# Antibody mutations against the co-chaperonin GroES

Target, GroES from Bacteria candidate phyla: MTNKAQLTPLEDHILIEAIEEENKTRSGILLPDNKEKPSKGRVVAVGNGKILDNGNRAPIDVKVGDIVYFTKYAPDELDVDGTKYLVIKQSSILAKQ

Starting antibody Fv, numbered sequentially along each chain: VH: EVQLQQSGAELVRPGALVKLSCKASGFTSTSGFTHWVKQRPEQGLELIGWIFPTTGAVIYDPKFQDKASITADTSSNTAYLQLSSLTSEDTAVYYCARLDLSGRFYWGQGTTLTVSS VL: DIKMTQSPSSMSASLGESVTITCKASRDISDYVSWYQQKPWKSPKTLIYYGKKLADGVPSRFSGSGSGQDYSLTISSLESDDTATYYCLQYLSSDVTFGSGTKLELK

A model of the two together, with the target as the first chain:
């Protein structure tokens, strides 16, 4: 393998590549009842699970390659070589398809 | 101009090992799943597996788990498919394919592998 | 594992006609379907992705439709160059799966 570093999320963090929703105006239009549409993305890495008090790890409920939904502001952004990734805790993922 | 350039045709003997390559160029993002797909003559398309080079994640279809090894070199934007213990059943065209951020698949031109005694 | 059931396996049609090829997924795939044209000894060429979006350089006489589990590719105003095998593919999962293909012959 080459000398390129790999991104590995820790504990229950999930690395996501965002999926652009249909041709939005970039405004992120809010719904009249103050609900926002969930954002979605494809999982590209998963951590080994949250470390529990007994030293064991909680399972991760999503797999690399899954499409997941999350609230717009839940993830942190990470830029790696010009590519934007989202990092989010498993508990902030609303659903998977 | 997005392009996946695959290595040239291979003629090998049974029991040999071969390593095929797929070099990506012209993508606005270096991110993406790179899939390897097998097509035997007059047959459909079979997934071998995929790699996400940035994270190193790799998955194989169970039929290929003892046959194939998928790796990548991110510094050269090249993915590799290694096939071992070759038999006549491995004679096929092998494609790489890449999903971009907009949801479009791009296909390489294919590499013909012939396993002949 | 998401199964894609493609039909018909083959068909014949005349120049200028319209044909429709279908794929049924074993579960809801939320428009994560693409369609490919493959000519003999050539790599697959993407026609449609995300259910309905036309790939760069593909004529608008190719169109995708459907939702949920049921998806279709329609080719209107058939030209002789359309003789090929067509495949659907689901990519809701990165473990992609292909339909078995539809061989289209003109005349």
């Amino acid at each position: 393998m080459t000398n390129k570093a790999q991104l590995t999320p820790l504990e229950d963090h999930i690395l996501i590549e965002a999926i652009e929703e249909e041709n939005k105006t970039r405004s992120g239009i809010l719904l009249p009842d103050n609900k926002e549409k969930p954002s979605k993305g494809r999982v590209v890495a998963v951590g080994n699970g949250k470390i529990l008090d007994n030293g064991n790890r909680a399972p991760i409920d999503v797999k690399v390659g899954d499409i997941v939904y999350f609230t717009k502001y839940a993830p942190d952004e990470l830029d790696v070589d010009g590519t934007k990734y989202l990092v989010i805790k498993q508990s902030s993922i609303l659903a998977k398809q | 101009e997005v392009q996946l350039q695959q290595s040239g045709a291979e003629l090998v003997r049974p029991g040999a090992l071969v390593k095929l390559s797929c070099k990506a160029s012209g993508f606005t993002s270096t991110s993406g799943f790179t899939h390897w797909v097998k097509q035997r003559p007059e047959q459909g398309l079979e997934l071998i597996g995929w790699i996400f080079p940035t994270t190193g994640a790799v998955i194989y279809d169970p039929k290929f788990q003892d046959k194939a090894s998928i790796t990548a070199d991110t510094s050269s934007n090249t993915a590799y498919l290694q096939l071992s213990s070759l038999t006549s059943e491995d004679t096929a065209v092998y494609y790489c394919a890449r999903l971009d951020l907009s949801g479009r698949f791009y296909w390489g031109q294919g590499t013909t592998l012939t396993v002949s005694s | 594992d998401i199964k894609m059931t493609q039909s018909p396996s083959s068909m014949s049609a005349s120049l200028g006609e319209s044909v429709t090829i279908t794929c049924k997924a074993s579960r809801d795939i939320s428009d994560y379907v693409s369609w490919y044209q493959q000519k003999p000894w050539k790599s697959p060429k993407t026609l449609i992705y995300y259910g309905k979006k036309l790939a760069d350089g593909v004529p608008s006489r190719f169109s995708g439709s459907g939702s949920g589990q049921d998806y279709s590719l329609t080719i209107s105003s058939l030209e002789s160059d359309d003789t090929a095998t067509y495949y659907c593919l689901q990519y809701l999962s990165s473990d992609v799966t292909f339909g078995s293909g539809t061989k289209l012959e003109l005349k």

All structures and effects described here are computed by structure prediction, not measured.

## Heavy-chain S31Y, light-chain Y91Q

Heavy-chain S to Y at position 31 replaces a serine that hydrogen-bonds to target E17 and rests on T83. Light-chain Y to Q at position 91 alters a residue whose backbone bonds to target R42.

The design ranks far worse, so the starting antibody remains the template. No reliable pose emerges to explain the drop.

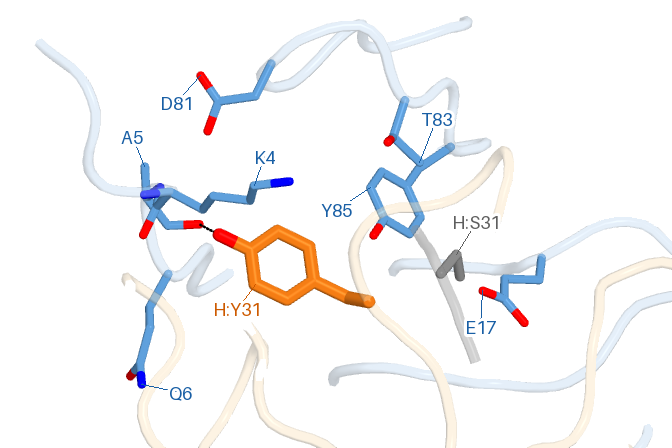
Heavy-chain S31Y near target E17 and T83, with the old side chain gray, the new one orange and target residues blue. The close-ups each come from a single predicted structure, whose polar contacts are dashed; the text follows the consensus of the predictions, so the two can differ.

## Light-chain Y91Q and L92H

Y to Q at position 91 now accompanies L to H at position 92. Both backbones bond to target R42, and the leucine also contacts I67 and Q97.

The calculation strongly disfavors the pair, leaving the pose uncertain. Q91 is common to both rejected designs, which makes it suspect, though it is never tested alone.

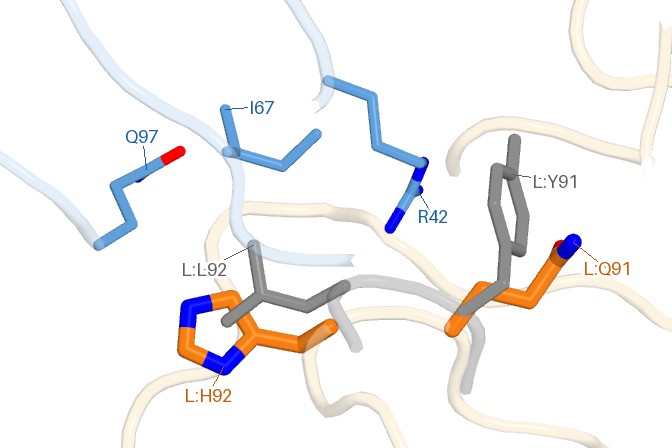
Light-chain L92H and Y91Q, overlaid on the template's pose, near target R42, I67 and Q97.

## Heavy-chain F52W, light-chain R27S

Heavy-chain F to W at position 52 enlarges a ring lying against target E17, V44 and Y85. Light-chain R to S at position 27 removes a glancing contact with target Q97.

This design ranks far worse and has no dependable pose. Tryptophan may be too bulky here, but the mutations cannot be separated.

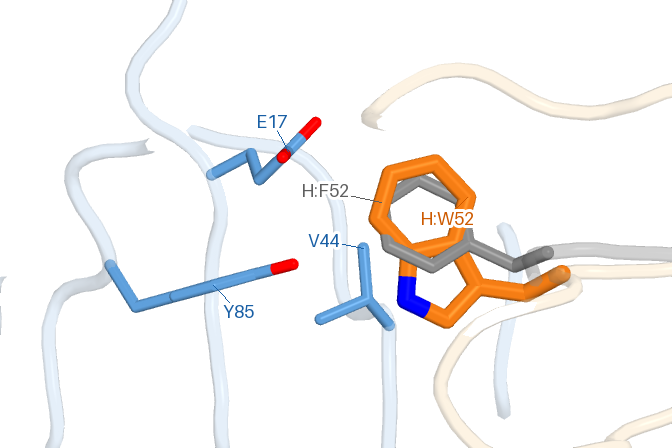
Heavy-chain F52W beside target E17, V44 and Y85.

## Heavy-chain F52L, A57G and L99A, light-chain L92W

The heavy-chain mutations are F to L at position 52, A to G at 57 and L to A at 99. F52 contacts target E17, V44 and Y85, A57 meets V64, and L99 grazes R42. Light-chain L to W at position 92 replaces the leucine against target I67 and Q97.

The combination is strongly disfavored. Without a trustworthy pose, both lost heavy-chain packing and light-chain crowding remain possible causes.

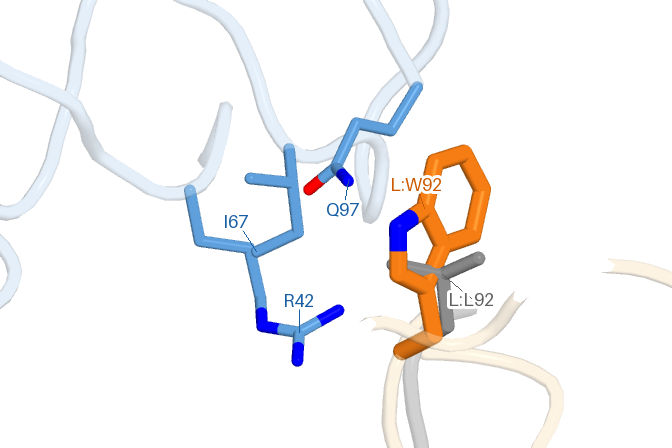
Light-chain L92W, overlaid on the template's pose, near target R42, I67 and Q97.

## Heavy-chain L101P, light-chain Y91S

Heavy-chain L to P at position 101 changes a CDR-H3 residue resting on target E17. Light-chain Y to S at position 91 shrinks a residue that holds target R42 through its backbone.

The design ranks better and becomes the template. P101 contacts target E17 and I19, and both new residues make backbone bonds to R42. Heavy-chain T30 and light-chain S94 gain bonds to target T83 and G65 respectively, while heavy-chain S31 loses its hold. Proline may stiffen the loop and serine may make room, but neither is isolated.

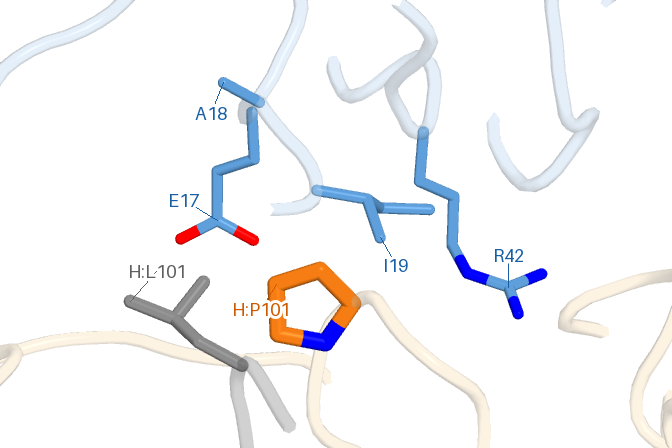
Heavy-chain L101P near target E17, I19 and R42, with the old binder overlaid on the new pose.

## Light-chain S30L and Y32L

S to L at position 30 removes a hydroxyl bonded to target Q97. Y to L at position 32 removes a ring against target I67.

The pair ranks worse and is dropped. The leucines still touch those partners, but the Q97 bond disappears, as do the heavy-chain P101 and light-chain S94 backbone bonds. Nonpolar contact at position 30 may be a poor substitute for hydrogen bonding, or the ring may be missed.

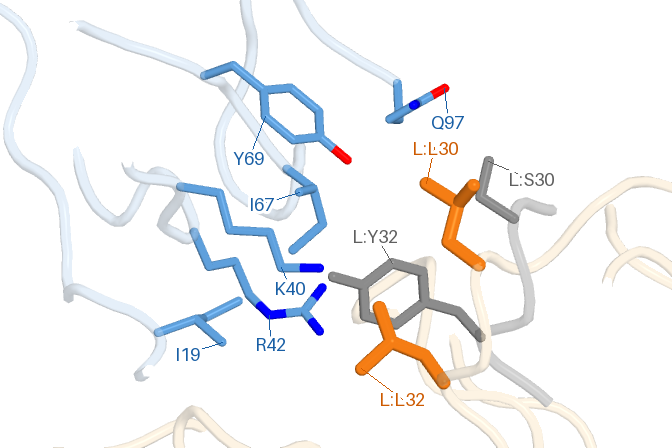
Light-chain Y32L and S30L near target I19, K40, I67 and Q97.

## Light-chain S94P

S to P at position 94 alters a residue bonded backbone to backbone with target G65.

The ranking barely moves, and the template stays. Proline, lacking an amide hydrogen, lies against target R42 and G65 without that bond. The pose shifts, and contacts gained and lost along the heavy chain appear to cancel.

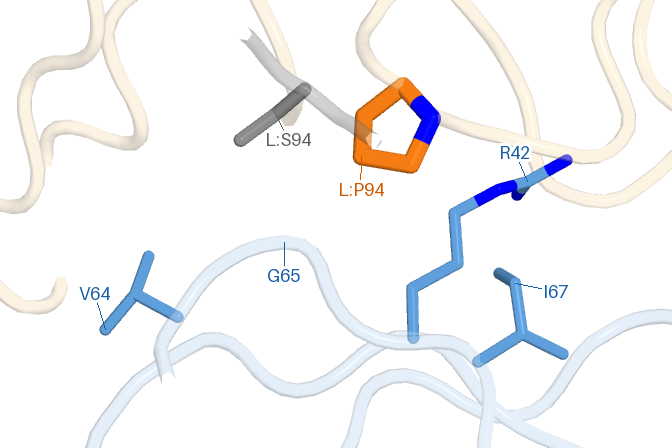
Light-chain S94P beside target R42, V64 and G65.

## Heavy-chain F52M, light-chain D95L

Heavy-chain F to M at position 52 puts a flexible side chain where the ring meets target E17, V44 and Y85. Light-chain D to L at position 95 removes an acid that brushes target K63.

The calculation strongly disfavors this design and gives no credible pose. Together with the tryptophan and leucine designs, it suggests a preference for a six-membered ring at heavy-chain 52, although each carries other mutations.

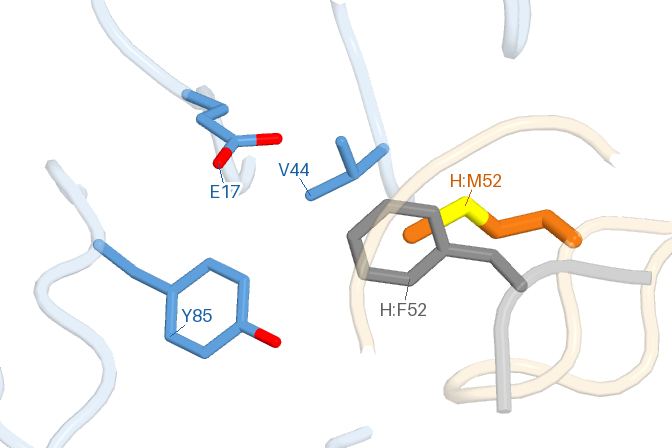
Heavy-chain F52M beside target E17, V44 and Y85.

## Heavy-chain F52Y, light-chain K52D

Heavy-chain F to Y at position 52 adds a hydroxyl to the ring against target E17, V44 and Y85. Light-chain K to D at position 52 reverses a charge with no steady target contact.

This pair is favored and carried forward. Y52 keeps its packing on target V44 and Y85 and hydrogen-bonds to E17 and Y85, though heavy-chain P101 loses its R42 bond. Tyrosine plausibly suits this partly polar patch by preserving the ring's shape. Light-chain D52 makes no steady contact, but a charge effect remains possible.

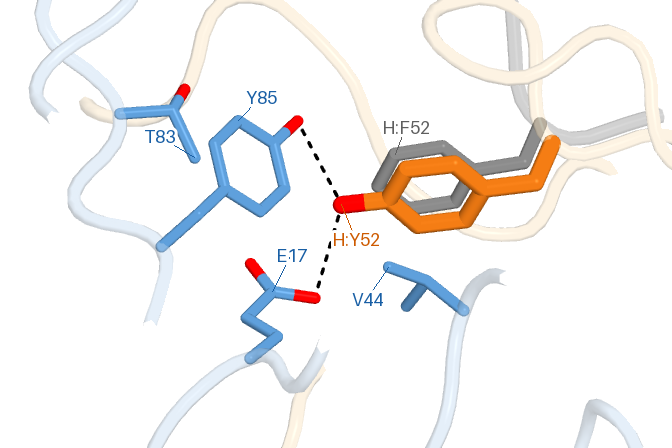
Heavy-chain F52Y among target E17, V44, T83 and Y85.

## Heavy-chain G103Q

G to Q at position 103 adds a side chain where CDR-H3 has no lasting target contact.

On its own, the mutation ranks better and joins the template. Q103 lies against target I19 and hydrogen-bonds to R42, so its length and amide probably fill an unused space. Heavy-chain P101 gains a backbone bond to target E20, while light-chain S94 loses its bond to G65.

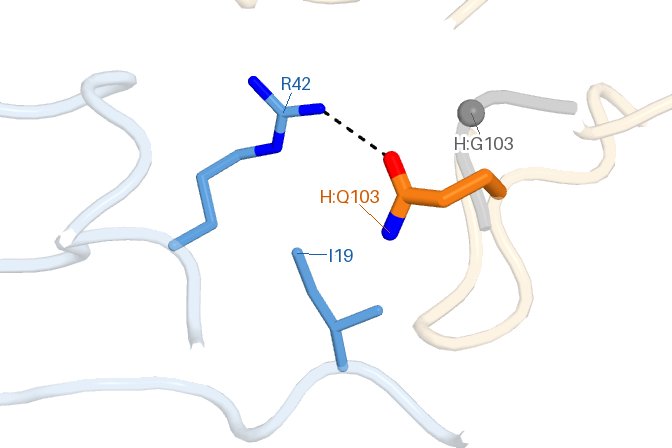
Heavy-chain G103Q beside target I19 and R42.

## Heavy-chain T55W and S102H

T to W at position 55 replaces a threonine that bonds to the target V44 backbone and contacts V44 and A45. S to H at position 102 enlarges a residue grazing target E20.

The calculation is indifferent, and neither is kept. W55 spreads over a hydrophobic patch including target L7, L15, L78 and V80, and H102 bonds to E20. However, the V44 bond vanishes, along with bonds from heavy-chain T54 to target L7 and Y85, perhaps offsetting the added packing.

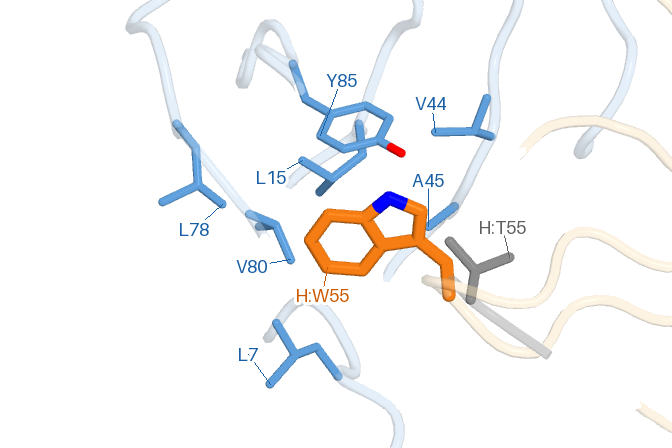
Heavy-chain T55W among target L7, L15, V44, A45, L78, V80 and Y85.

## Heavy-chain T30G and T54G, light-chain K53N and S94P

Heavy-chain T to G at positions 30 and 54 removes threonines bonded, respectively, to target T83 and to L7 and Y85. Light-chain K to N at position 53 replaces a lysine brushing target E22. Light-chain S to P at position 94 returns, where serine now only skims target R42, V64 and G65.

The design ranks better, and all four mutations enter the template. The glycines make only faint contact, N53 makes no steady contact, and P94 rests on target G65. Heavy-chain G32 gains a backbone bond to target E17, while target R26 forms a salt bridge with light-chain D31 and a bond to the light-chain G66 backbone. Flexible glycines may let the antibody settle differently, but no single mutation can be credited.

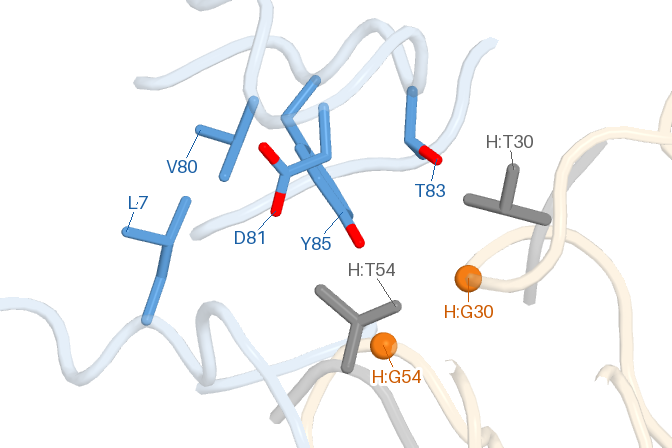
Heavy-chain T54G and T30G near target L7, T83 and Y85.

## Heavy-chain T28N and S31G

T to N at position 28 replaces a threonine against target G82 and T83. S to G at position 31 trims a serine that grazes target E17 and T83.

The design ranks level with the template, which stays. N28 has no steady contact and G31 remains marginal, suggesting that neither original side chain contributes much.

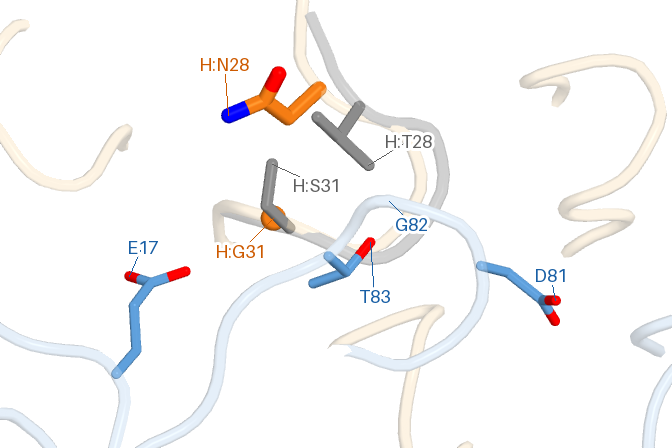
Heavy-chain S31G and T28N near target E17, G82 and T83.

## Heavy-chain T28N

T to N at position 28 is now made alone, again replacing the contact with target G82 and T83.

Neither favored nor disfavored, it is left out. The amide bonds to target T83 and the G82 backbone, but light-chain D31 and G66 release target R26, possibly canceling any gain.

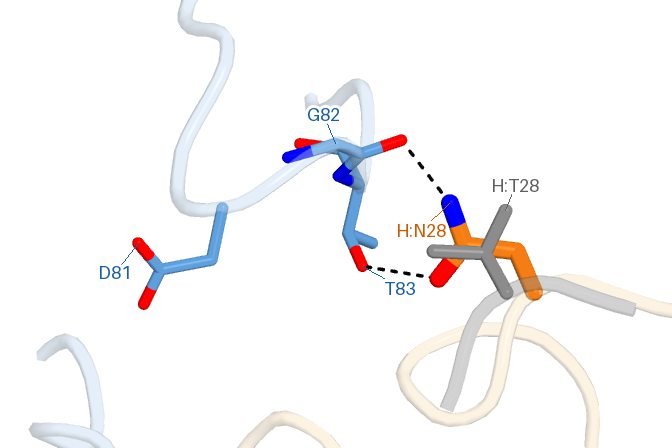
Heavy-chain T28N beside target D81, G82 and T83.

## Heavy-chain S31G, light-chain Y32F

Heavy-chain S to G at position 31 again trims the serine near target E17 and T83. Light-chain Y to F at position 32 removes a hydroxyl bonded to target K40 from a ring against I19 and I67.

The ranking is essentially unchanged, and the template stands. G31 stays peripheral, while F32 keeps both isoleucine contacts without the K40 bond. Light-chain Y50 gains packing on target I19 and E21, while light-chain D31 and G66 lose R26. The ring appears to matter more than its hydroxyl.

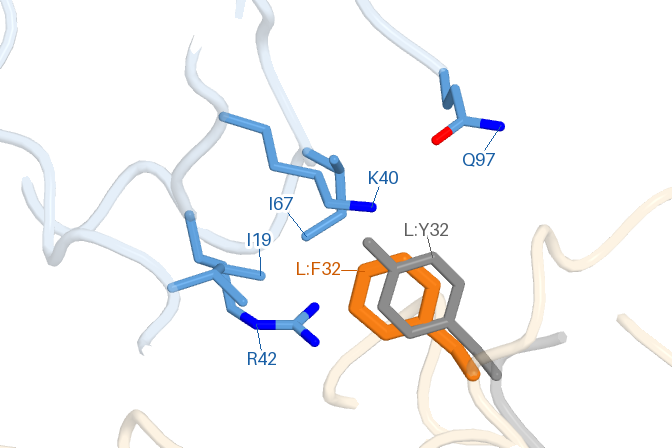
Light-chain Y32F near target I19, K40 and I67.

## What the predictions favor against GroES

The best design carries heavy-chain T30G, F52Y, T54G, L101P and G103Q with light-chain K52D, K53N, Y91S and S94P. It ranks far better than the start, with a confidently predicted interface.

Final sequence: VH: EVQLQQSGAELVRPGALVKLSCKASGFTSGSGFTHWVKQRPEQGLELIGWIYPGTGAVIYDPKFQDKASITADTSSNTAYLQLSSLTSEDTAVYYCARLDPSQRFYWGQGTTLTVSS VL: DIKMTQSPSSMSASLGESVTITCKASRDISDYVSWYQQKPWKSPKTLIYYGDNLADGVPSRFSGSGSGQDYSLTISSLESDDTATYYCLQSLSPDVTFGSGTKLELK

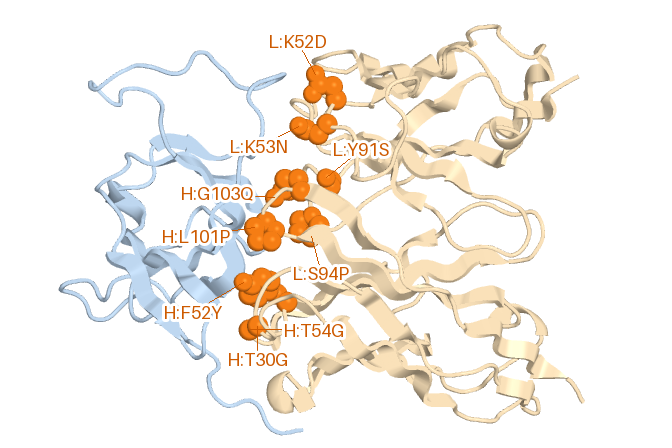
The final complex, with the target pale blue, the binder pale orange and mutated side chains as orange spheres.

The predictions favor a mixed polar and hydrophobic surface centered on target E17, I19, R42 and V44. On the heavy chain, that means tyrosine at 52 to pack and hydrogen-bond, glutamine at 103 to reach target I19 and R42, and proline at 101 against E17 and E20. Heavy-chain F33, W50, T55 and A57 cover target V44 and V64, though they are largely untested individually.

On the light chain, the favored arrangement has S91 and L92 offering their backbones to target R42, a hydroxyl at 30 for Q97, and an aromatic ring at 32 for I19 and I67. Light-chain D31 and D52 both pair with target R26 in the final model, although designs that lose the D31 bridge rank similarly.

The calculation disfavors designs with tryptophan, leucine or methionine at heavy-chain 52, glutamine at light-chain 91, histidine or tryptophan at light-chain 92, or leucines at light-chain 30 and 32. Each warning comes from combined mutations. Extra contacts bring no evident benefit when existing bonds are lost in exchange.